# Mutating a minibinder against a Rap1a immunity protein

A methionine, with its flexible, sulfur-bearing side chain, sits on a target helix amid nonpolar and charged neighbours. It belongs to a Rap1a immunity protein domain-containing protein from Alteromonadales, paired here with a helical minibinder of 71 residues.

Target sequence: MKKFFLLIMMVVSTSVNATSNSEVDDYCLDFGMLMGALIITKANGEPIDLSAVVQRGKMIANSYGTPNFQSWAGNFSTTIIRKIAKMPYSEVHDIYNQNQRDLVQLTASFKHVCRSQIN

Starting binder: MSEERRRELAAIIARYIAEHGLPPRPEARRALRGASDPELAREILRARREDLERDPDGPEEVIEALREYEA

Every structure here is computed, and every outcome comes from comparing modelled interfaces rather than from measurement. Each candidate adds mutations to the best design so far; residues belong to the binder unless marked as the target's.

## Ala18Val and Ile44Val

Ala18 only grazes the target around Ala37, while Ile44 rests on target Leu29 and Met33. What does valine do in both places?

Prediction: The calculation favors the pair, and both mutations are carried forward. Val18 settles against target Ala37 and Val44 keeps both partners. Better filling near target Ala37 may explain the gain, though neither mutation is tested alone.

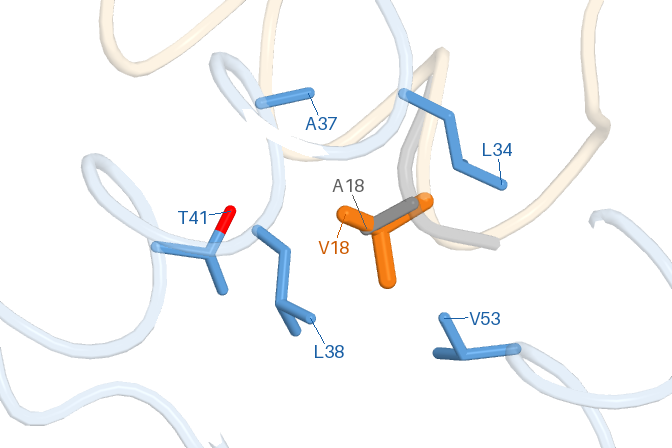
Ala18Val beside target Leu34, Ala37 and Thr41, with the old side chain gray, the new one orange and target residues blue. In every panel, a dashed line is a polar contact in that particular model; some don't hold up in repeat predictions, and the text doesn't count them.

## Arg29Leu and Ala41Val

Arg29 forms salt bridges with target Asp26 and Asp30 and a hydrogen bond to target Tyr64. Ala41 lies against target Val104 and Thr107. How do leucine and valine compare?

Prediction: Predicted affinity is lower. Leu29 touches target Asp26 and Leu29 but makes none of the polar bonds, the likely cost. Val41 keeps alanine's partners.

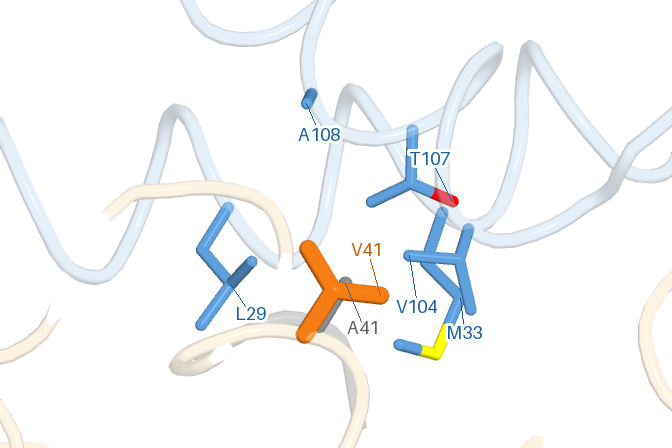
Ala41Val among target Met33, Val104 and Thr107.

## Arg7Val, Arg29Glu and Asp37Glu

Arg7 lies against the like-charged target Arg101, Arg29 pairs with the target aspartates, and Asp37 pairs with target Lys111. What follows from making this set more acidic?

Prediction: The change is predicted to be very harmful. Val7 still meets target Arg101 and Glu37 retains the salt bridge, but Glu29 has no stable contact, probably because the aspartates repel it.

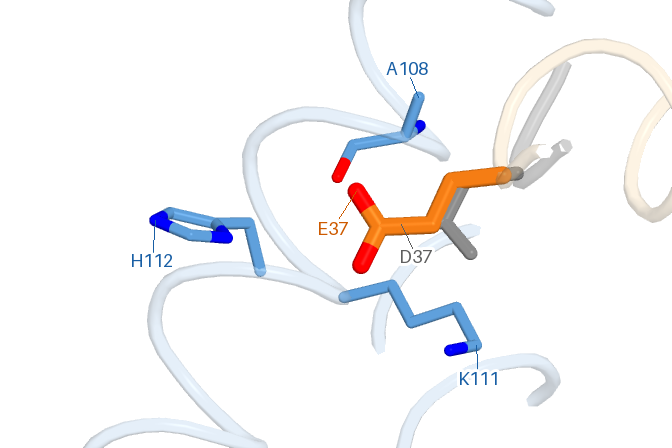
Asp37Glu near target Ala108, Lys111 and His112.

## Ala14His and Val44Ala

Ala14 sits against target Ala37 and Ile40, and Val44 against target Leu29 and Met33. What if one grows while the other shrinks?

Prediction: The calculation strongly disfavors this candidate. His14 gains a hydrogen bond to target Thr41 but leaves Ile40, and Ala44 no longer reaches target Met33. The new bond seems a poor trade for nonpolar packing.

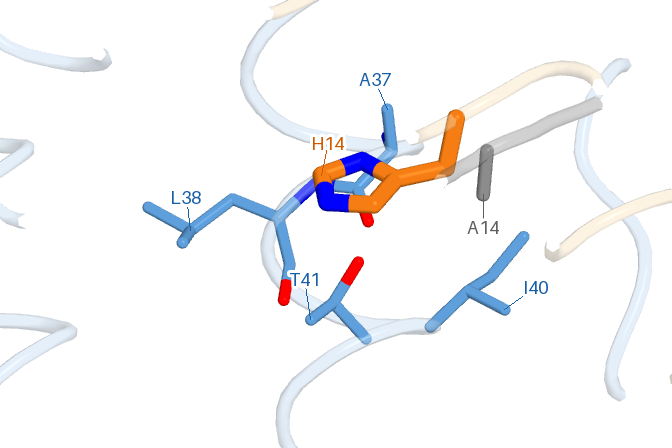
Ala14His beside target Ala37, Ile40 and Thr41.

## Arg25Tyr, Pro38Glu and Glu70Ala

Arg25 brushes target Tyr64, Pro38 in helix 3 touches target Ala108, and Glu70 has no lasting target contact. Does replacing them matter?

Prediction: Together they are predicted to be helpful, and all three join the best design so far. Glu38 reaches target Val104 as well as Ala108, while Tyr25 and Ala70 add no contacts. The added reach may help, but some packing is lost elsewhere and the credit cannot be assigned.

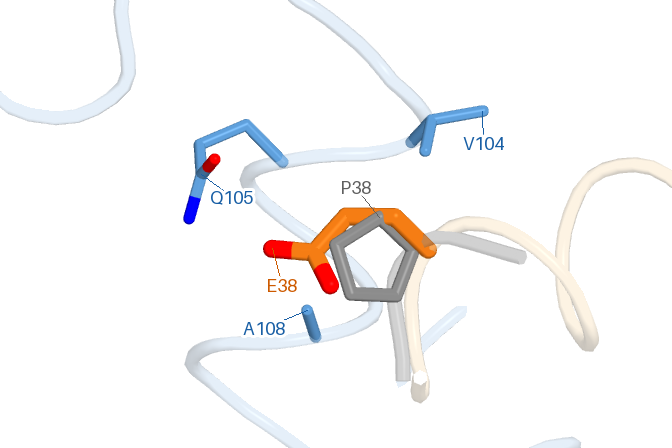
Pro38Glu near target Val104, Gln105 and Ala108.

## Arg6Ala, Ala11Glu and Leu45Phe

Arg6 forms a salt bridge with target Asp102, Ala11 skims target Ile40 and Asn44, and Leu45 nestles against target Met33 and Leu103. How do the replacements fare?

Prediction: Predicted affinity is much lower. Glu11 hydrogen-bonds to target Asn44 and Phe45 extends to target Val104 and Thr107, but Ala6 loses the bridge. Glu38 and Ala41 also leave target Val104, suggesting that the ring crowds its neighbours.

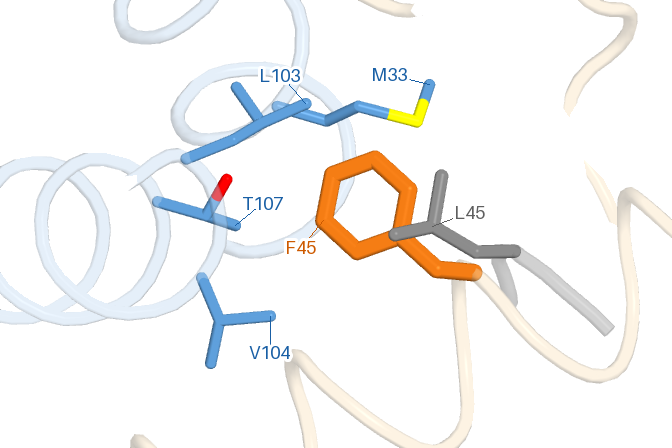
Leu45Phe among target Met33, Leu103, Val104 and Thr107.

## Gly21Val, Arg29Asn and Arg30Glu

Gly21 lies in a loop just within reach of target Arg56, Arg29 engages target Asp26 and Asp30, and Arg30 has no regular partner. What happens when all three change?

Prediction: This set is heavily disfavored, and the calculation cannot place the binder reliably. Losing Arg29's salt bridges is a plausible cause, as is restricting the loop, but there are no dependable contacts to check.

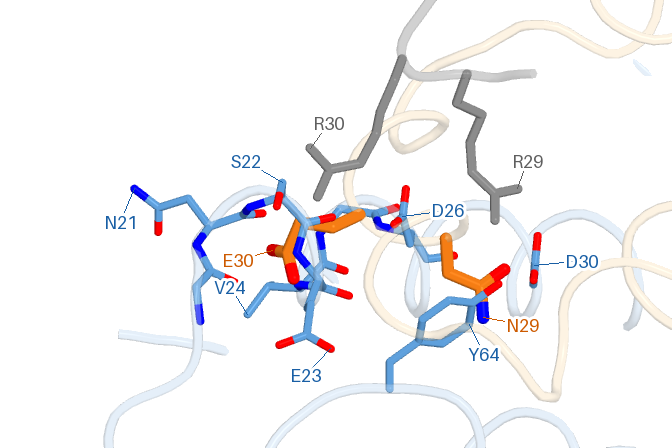
Arg29Asn and Arg30Glu, laid onto the earlier design's pose, near target Asp26, Asp30 and Tyr64.

## Arg15His, Leu40Trp and Ala41Val

Arg15 pairs with target Glu46, Leu40 lightly touches target Leu29 and Lys111, and Ala41 meets target Val104 and Thr107. What do two rings and a valine bring?

Prediction: The combination is predicted to be harmful. Trp40 lies on target Asp25 and Leu29, and Val41 adds target Met33. However, His15 lacks the salt bridge and Leu45 leaves target Leu103, losses that may outweigh the new packing.

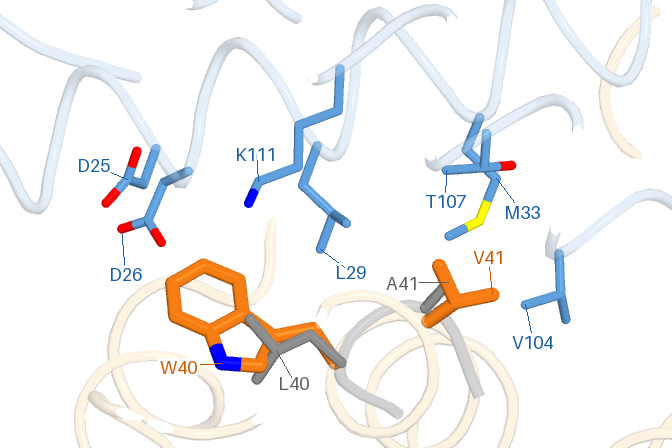
Ala41Val and Leu40Trp near target Asp25, Leu29, Met33 and Val104.

## Val18Glu, Arg30Val and Asp37Ser

Val18 rests on target Ala37, Arg30 holds no target residue, and Asp37 bridges to target Lys111. How does the design respond to rearranged charges?

Prediction: Predicted affinity is far lower, and no trustworthy binding position emerges. Placing a charge against a nonpolar patch and removing a salt bridge could both contribute.

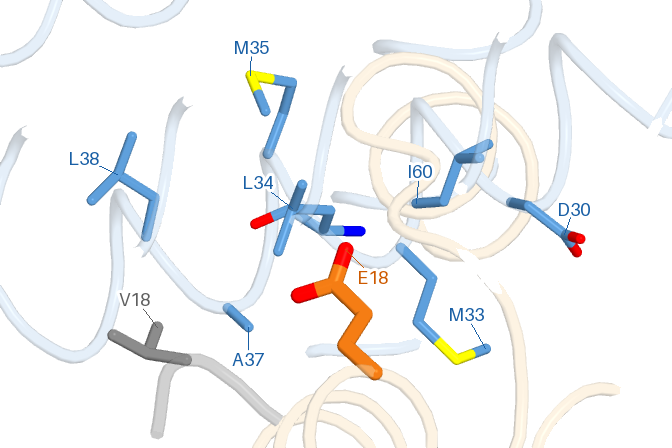
Val18Glu, laid onto the earlier design's pose, near target Leu34, Ala37 and Leu38.

## Tyr25Arg, Leu40Ala and Leu45Gln

Tyr25 and Leu40 make only glancing contacts, whereas Leu45 presses on target Met33 and Leu103. What comes of restoring arginine and replacing both leucines?

Prediction: The calculation finds this much less favorable. Arg25 hydrogen-bonds to target Tyr64 and Ala40 stays peripheral, but Gln45 hardly engages the target. Its polar amide probably suits that greasy patch poorly.

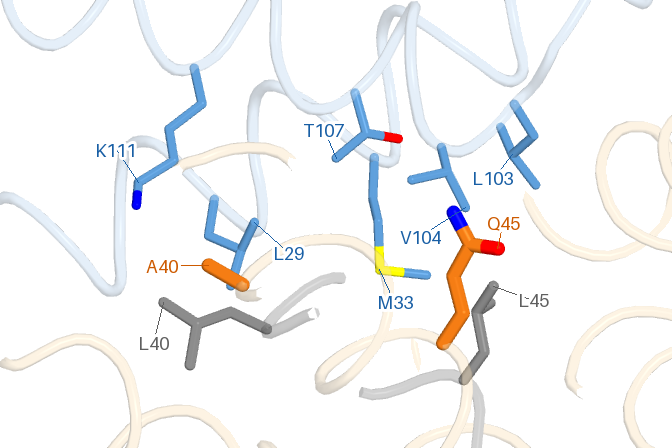
Leu45Gln and Leu40Ala near target Leu29, Met33 and Leu103.

## Val18Tyr and Pro24Phe

Val18 contacts target Ala37, and Pro24 sits at the fringe of target Asp30, Ser63 and Tyr64. Do aromatic rings suit these positions?

Prediction: The pair is disfavored by the calculation. Tyr18 trades target Ala37 for Leu38, Thr41, Ile48 and Val53, and Phe24 leans on target Tyr64. Meanwhile Ile17 loses target Leu34 and Leu45 loses target Leu103, so the rings may disturb the existing fit.

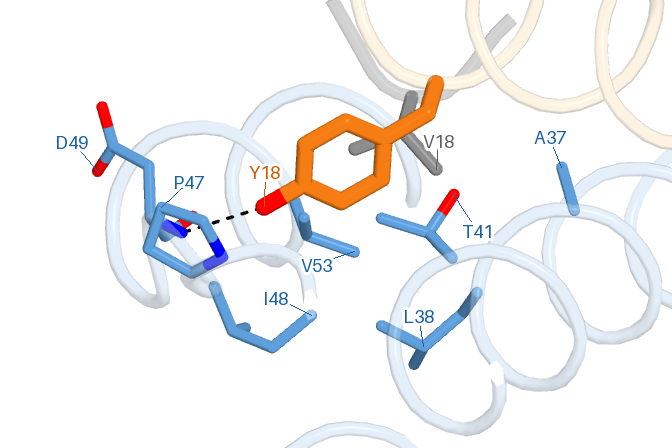
Val18Tyr among target Leu38, Thr41, Ile48 and Val53.

## Leu22Ala, Asp37Trp and Leu45Met

Leu22 touches target Asp30 and Met33, Asp37 pairs with target Lys111, and Leu45 meets target Met33 and Leu103. What does an entirely nonpolar trio do?

Prediction: It is predicted to be severely harmful. Ala22 keeps only target Met33, Trp37 exchanges the salt bridge for contact with target Val104, and Met45 has no stable partner. Helix 3 appears to lose two anchors together.

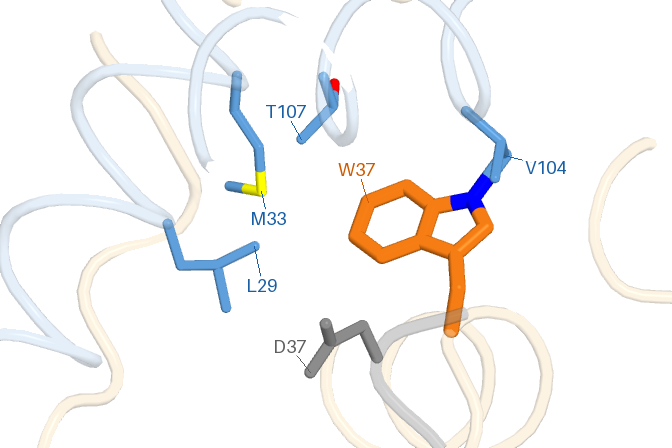
Asp37Trp near target Val104 and Thr107, with the old binder laid onto the new pose.

## Arg15His, Asp37Ile and Leu40Val

Arg15 and Asp37 form salt bridges with target Glu46 and Lys111 respectively, while Leu40 grazes target Leu29 and Lys111. How do largely uncharged substitutes perform?

Prediction: Predicted affinity falls sharply, and the binder's placement becomes uncertain. Giving up charge pairs on two different helices is a reasonable, unconfirmed explanation.

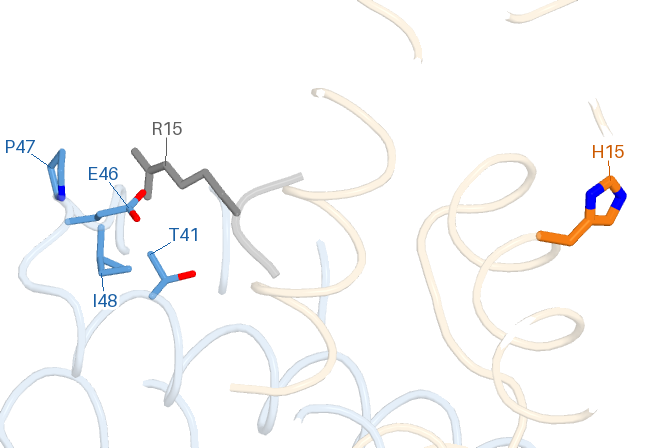
Arg15His, laid onto the earlier design's pose, near target Thr41 and Glu46.

## Arg6Thr, Asp37Tyr and Tyr69Ile

Arg6 and Tyr69 both bond to target Asp102, and Tyr69 also hydrogen-bonds to the backbone of target Leu103 and Val104. Asp37 pairs with target Lys111. What if all three are exchanged?

Prediction: The calculation strongly disfavors the result. Thr6 and Ile69 disengage, Tyr37 rests on target Val104, and the binder shifts, breaking Arg29's bridge to target Asp26. The original polar bonds likely help fix its orientation.

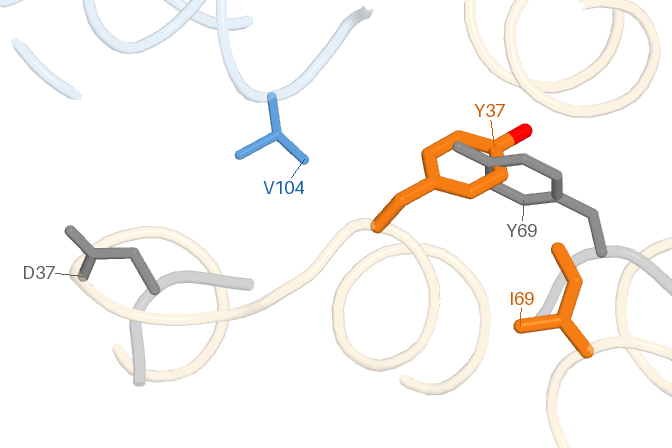
Asp37Tyr and Tyr69Ile with target Val104, the old binder laid onto the new pose.

## Val18Leu and Ala41Ile

Val18 sits on target Ala37, and Ala41 on target Val104 and Thr107. What is the effect of larger aliphatic side chains?

Prediction: They are predicted to be harmless but offer no advantage, so neither is kept. Leu18 adds target Leu38 and Thr41, and Ile41 adds target Leu29 and Ala108. Ile17 loses target Met33 and Leu34, so gains and losses may cancel.

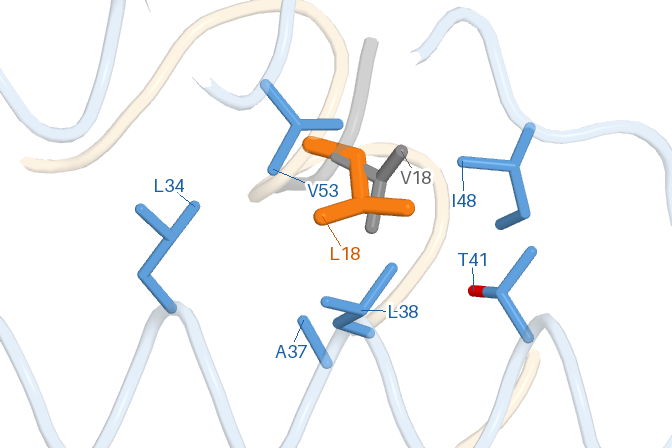
Val18Leu beside target Ala37, Leu38 and Thr41.

## Arg7Tyr and Leu45Phe

Arg7 touches target Arg101, and Leu45 touches target Met33 and Leu103. How does the interface take a ring at each?

Prediction: Predicted affinity is much lower. Tyr7 stays on target Arg101 and Phe45 adds target Val104, which Ala41 loses. The same loss accompanies Phe45 in the earlier candidate, again suggesting crowding.

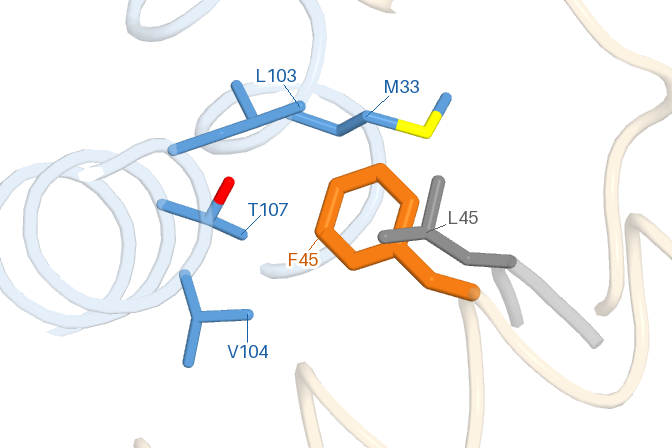
Leu45Phe beside target Met33, Leu103 and Val104.

## Arg7Tyr and Glu38Met

Arg7 lies by target Arg101, and Glu38 on target Val104 and Ala108. What happens when the same tyrosine comes with a methionine at position 38?

Prediction: Predicted affinity is essentially unchanged, and the best design so far stands. Tyr7 contacts target Arg101, while Met38 meets target Val104 and Gln105. Tyrosine's apparent tolerance here points to Leu45Phe as the previous candidate's likely problem.

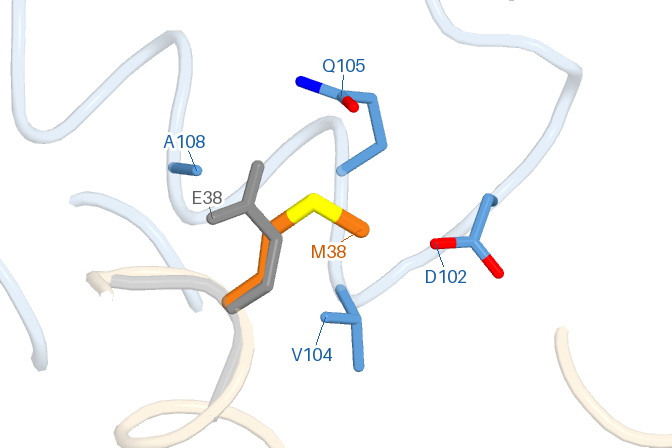
Glu38Met near target Val104, Gln105 and Ala108.

## The design with Ala18Val, Arg25Tyr, Pro38Glu, Ile44Val and Glu70Ala

The best design overall carries these five mutations. The calculation favors it over the start and models its interface with confidence.

Final binder: MSEERRRELAAIIARYIVEHGLPPYPEARRALRGASDEELAREVLRARREDLERDPDGPEEVIEALREYAA

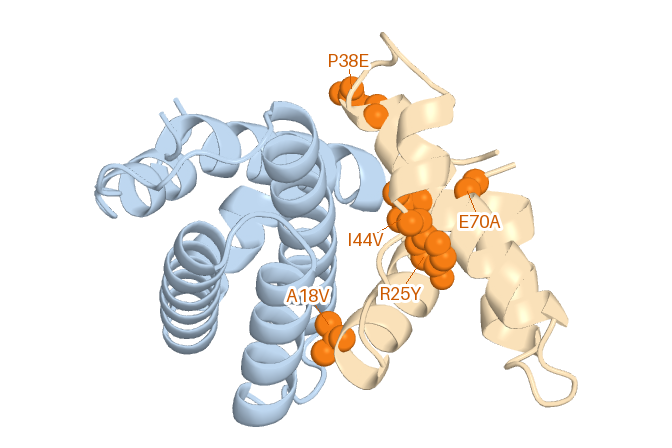
The whole final complex, with the target pale blue, the binder pale orange and side chains that differ from the start as orange spheres.

## What this target wants from a binder

The predictions favor a snug nonpolar centre. Ile17, Leu22, Val44 and Leu45 gather around target Met33, while small Ala14 and aliphatic Val18 cover target Ala37. Leucine looks best at position 45, where every candidate with phenylalanine, glutamine or methionine fares much worse.

Around that centre, they favor complementary charges: Arg29 with target Asp26 and Asp30, Asp37 with target Lys111, Arg6 with target Asp102, and Arg15 with target Glu46. Tyr69 adds hydrogen bonds around target Asp102. Positions 7, 38 and 41 seem more accommodating, although all these preferences are inferred from mutations made in groups.

The predictions argue against removing those salt bridges, putting polar groups on the nonpolar centre, or adding rings at positions 14, 18, 40 and 45. A larger side chain often gains contacts of its own while its neighbours lose theirs, so the favored designs are those that preserve the fit of the whole interface.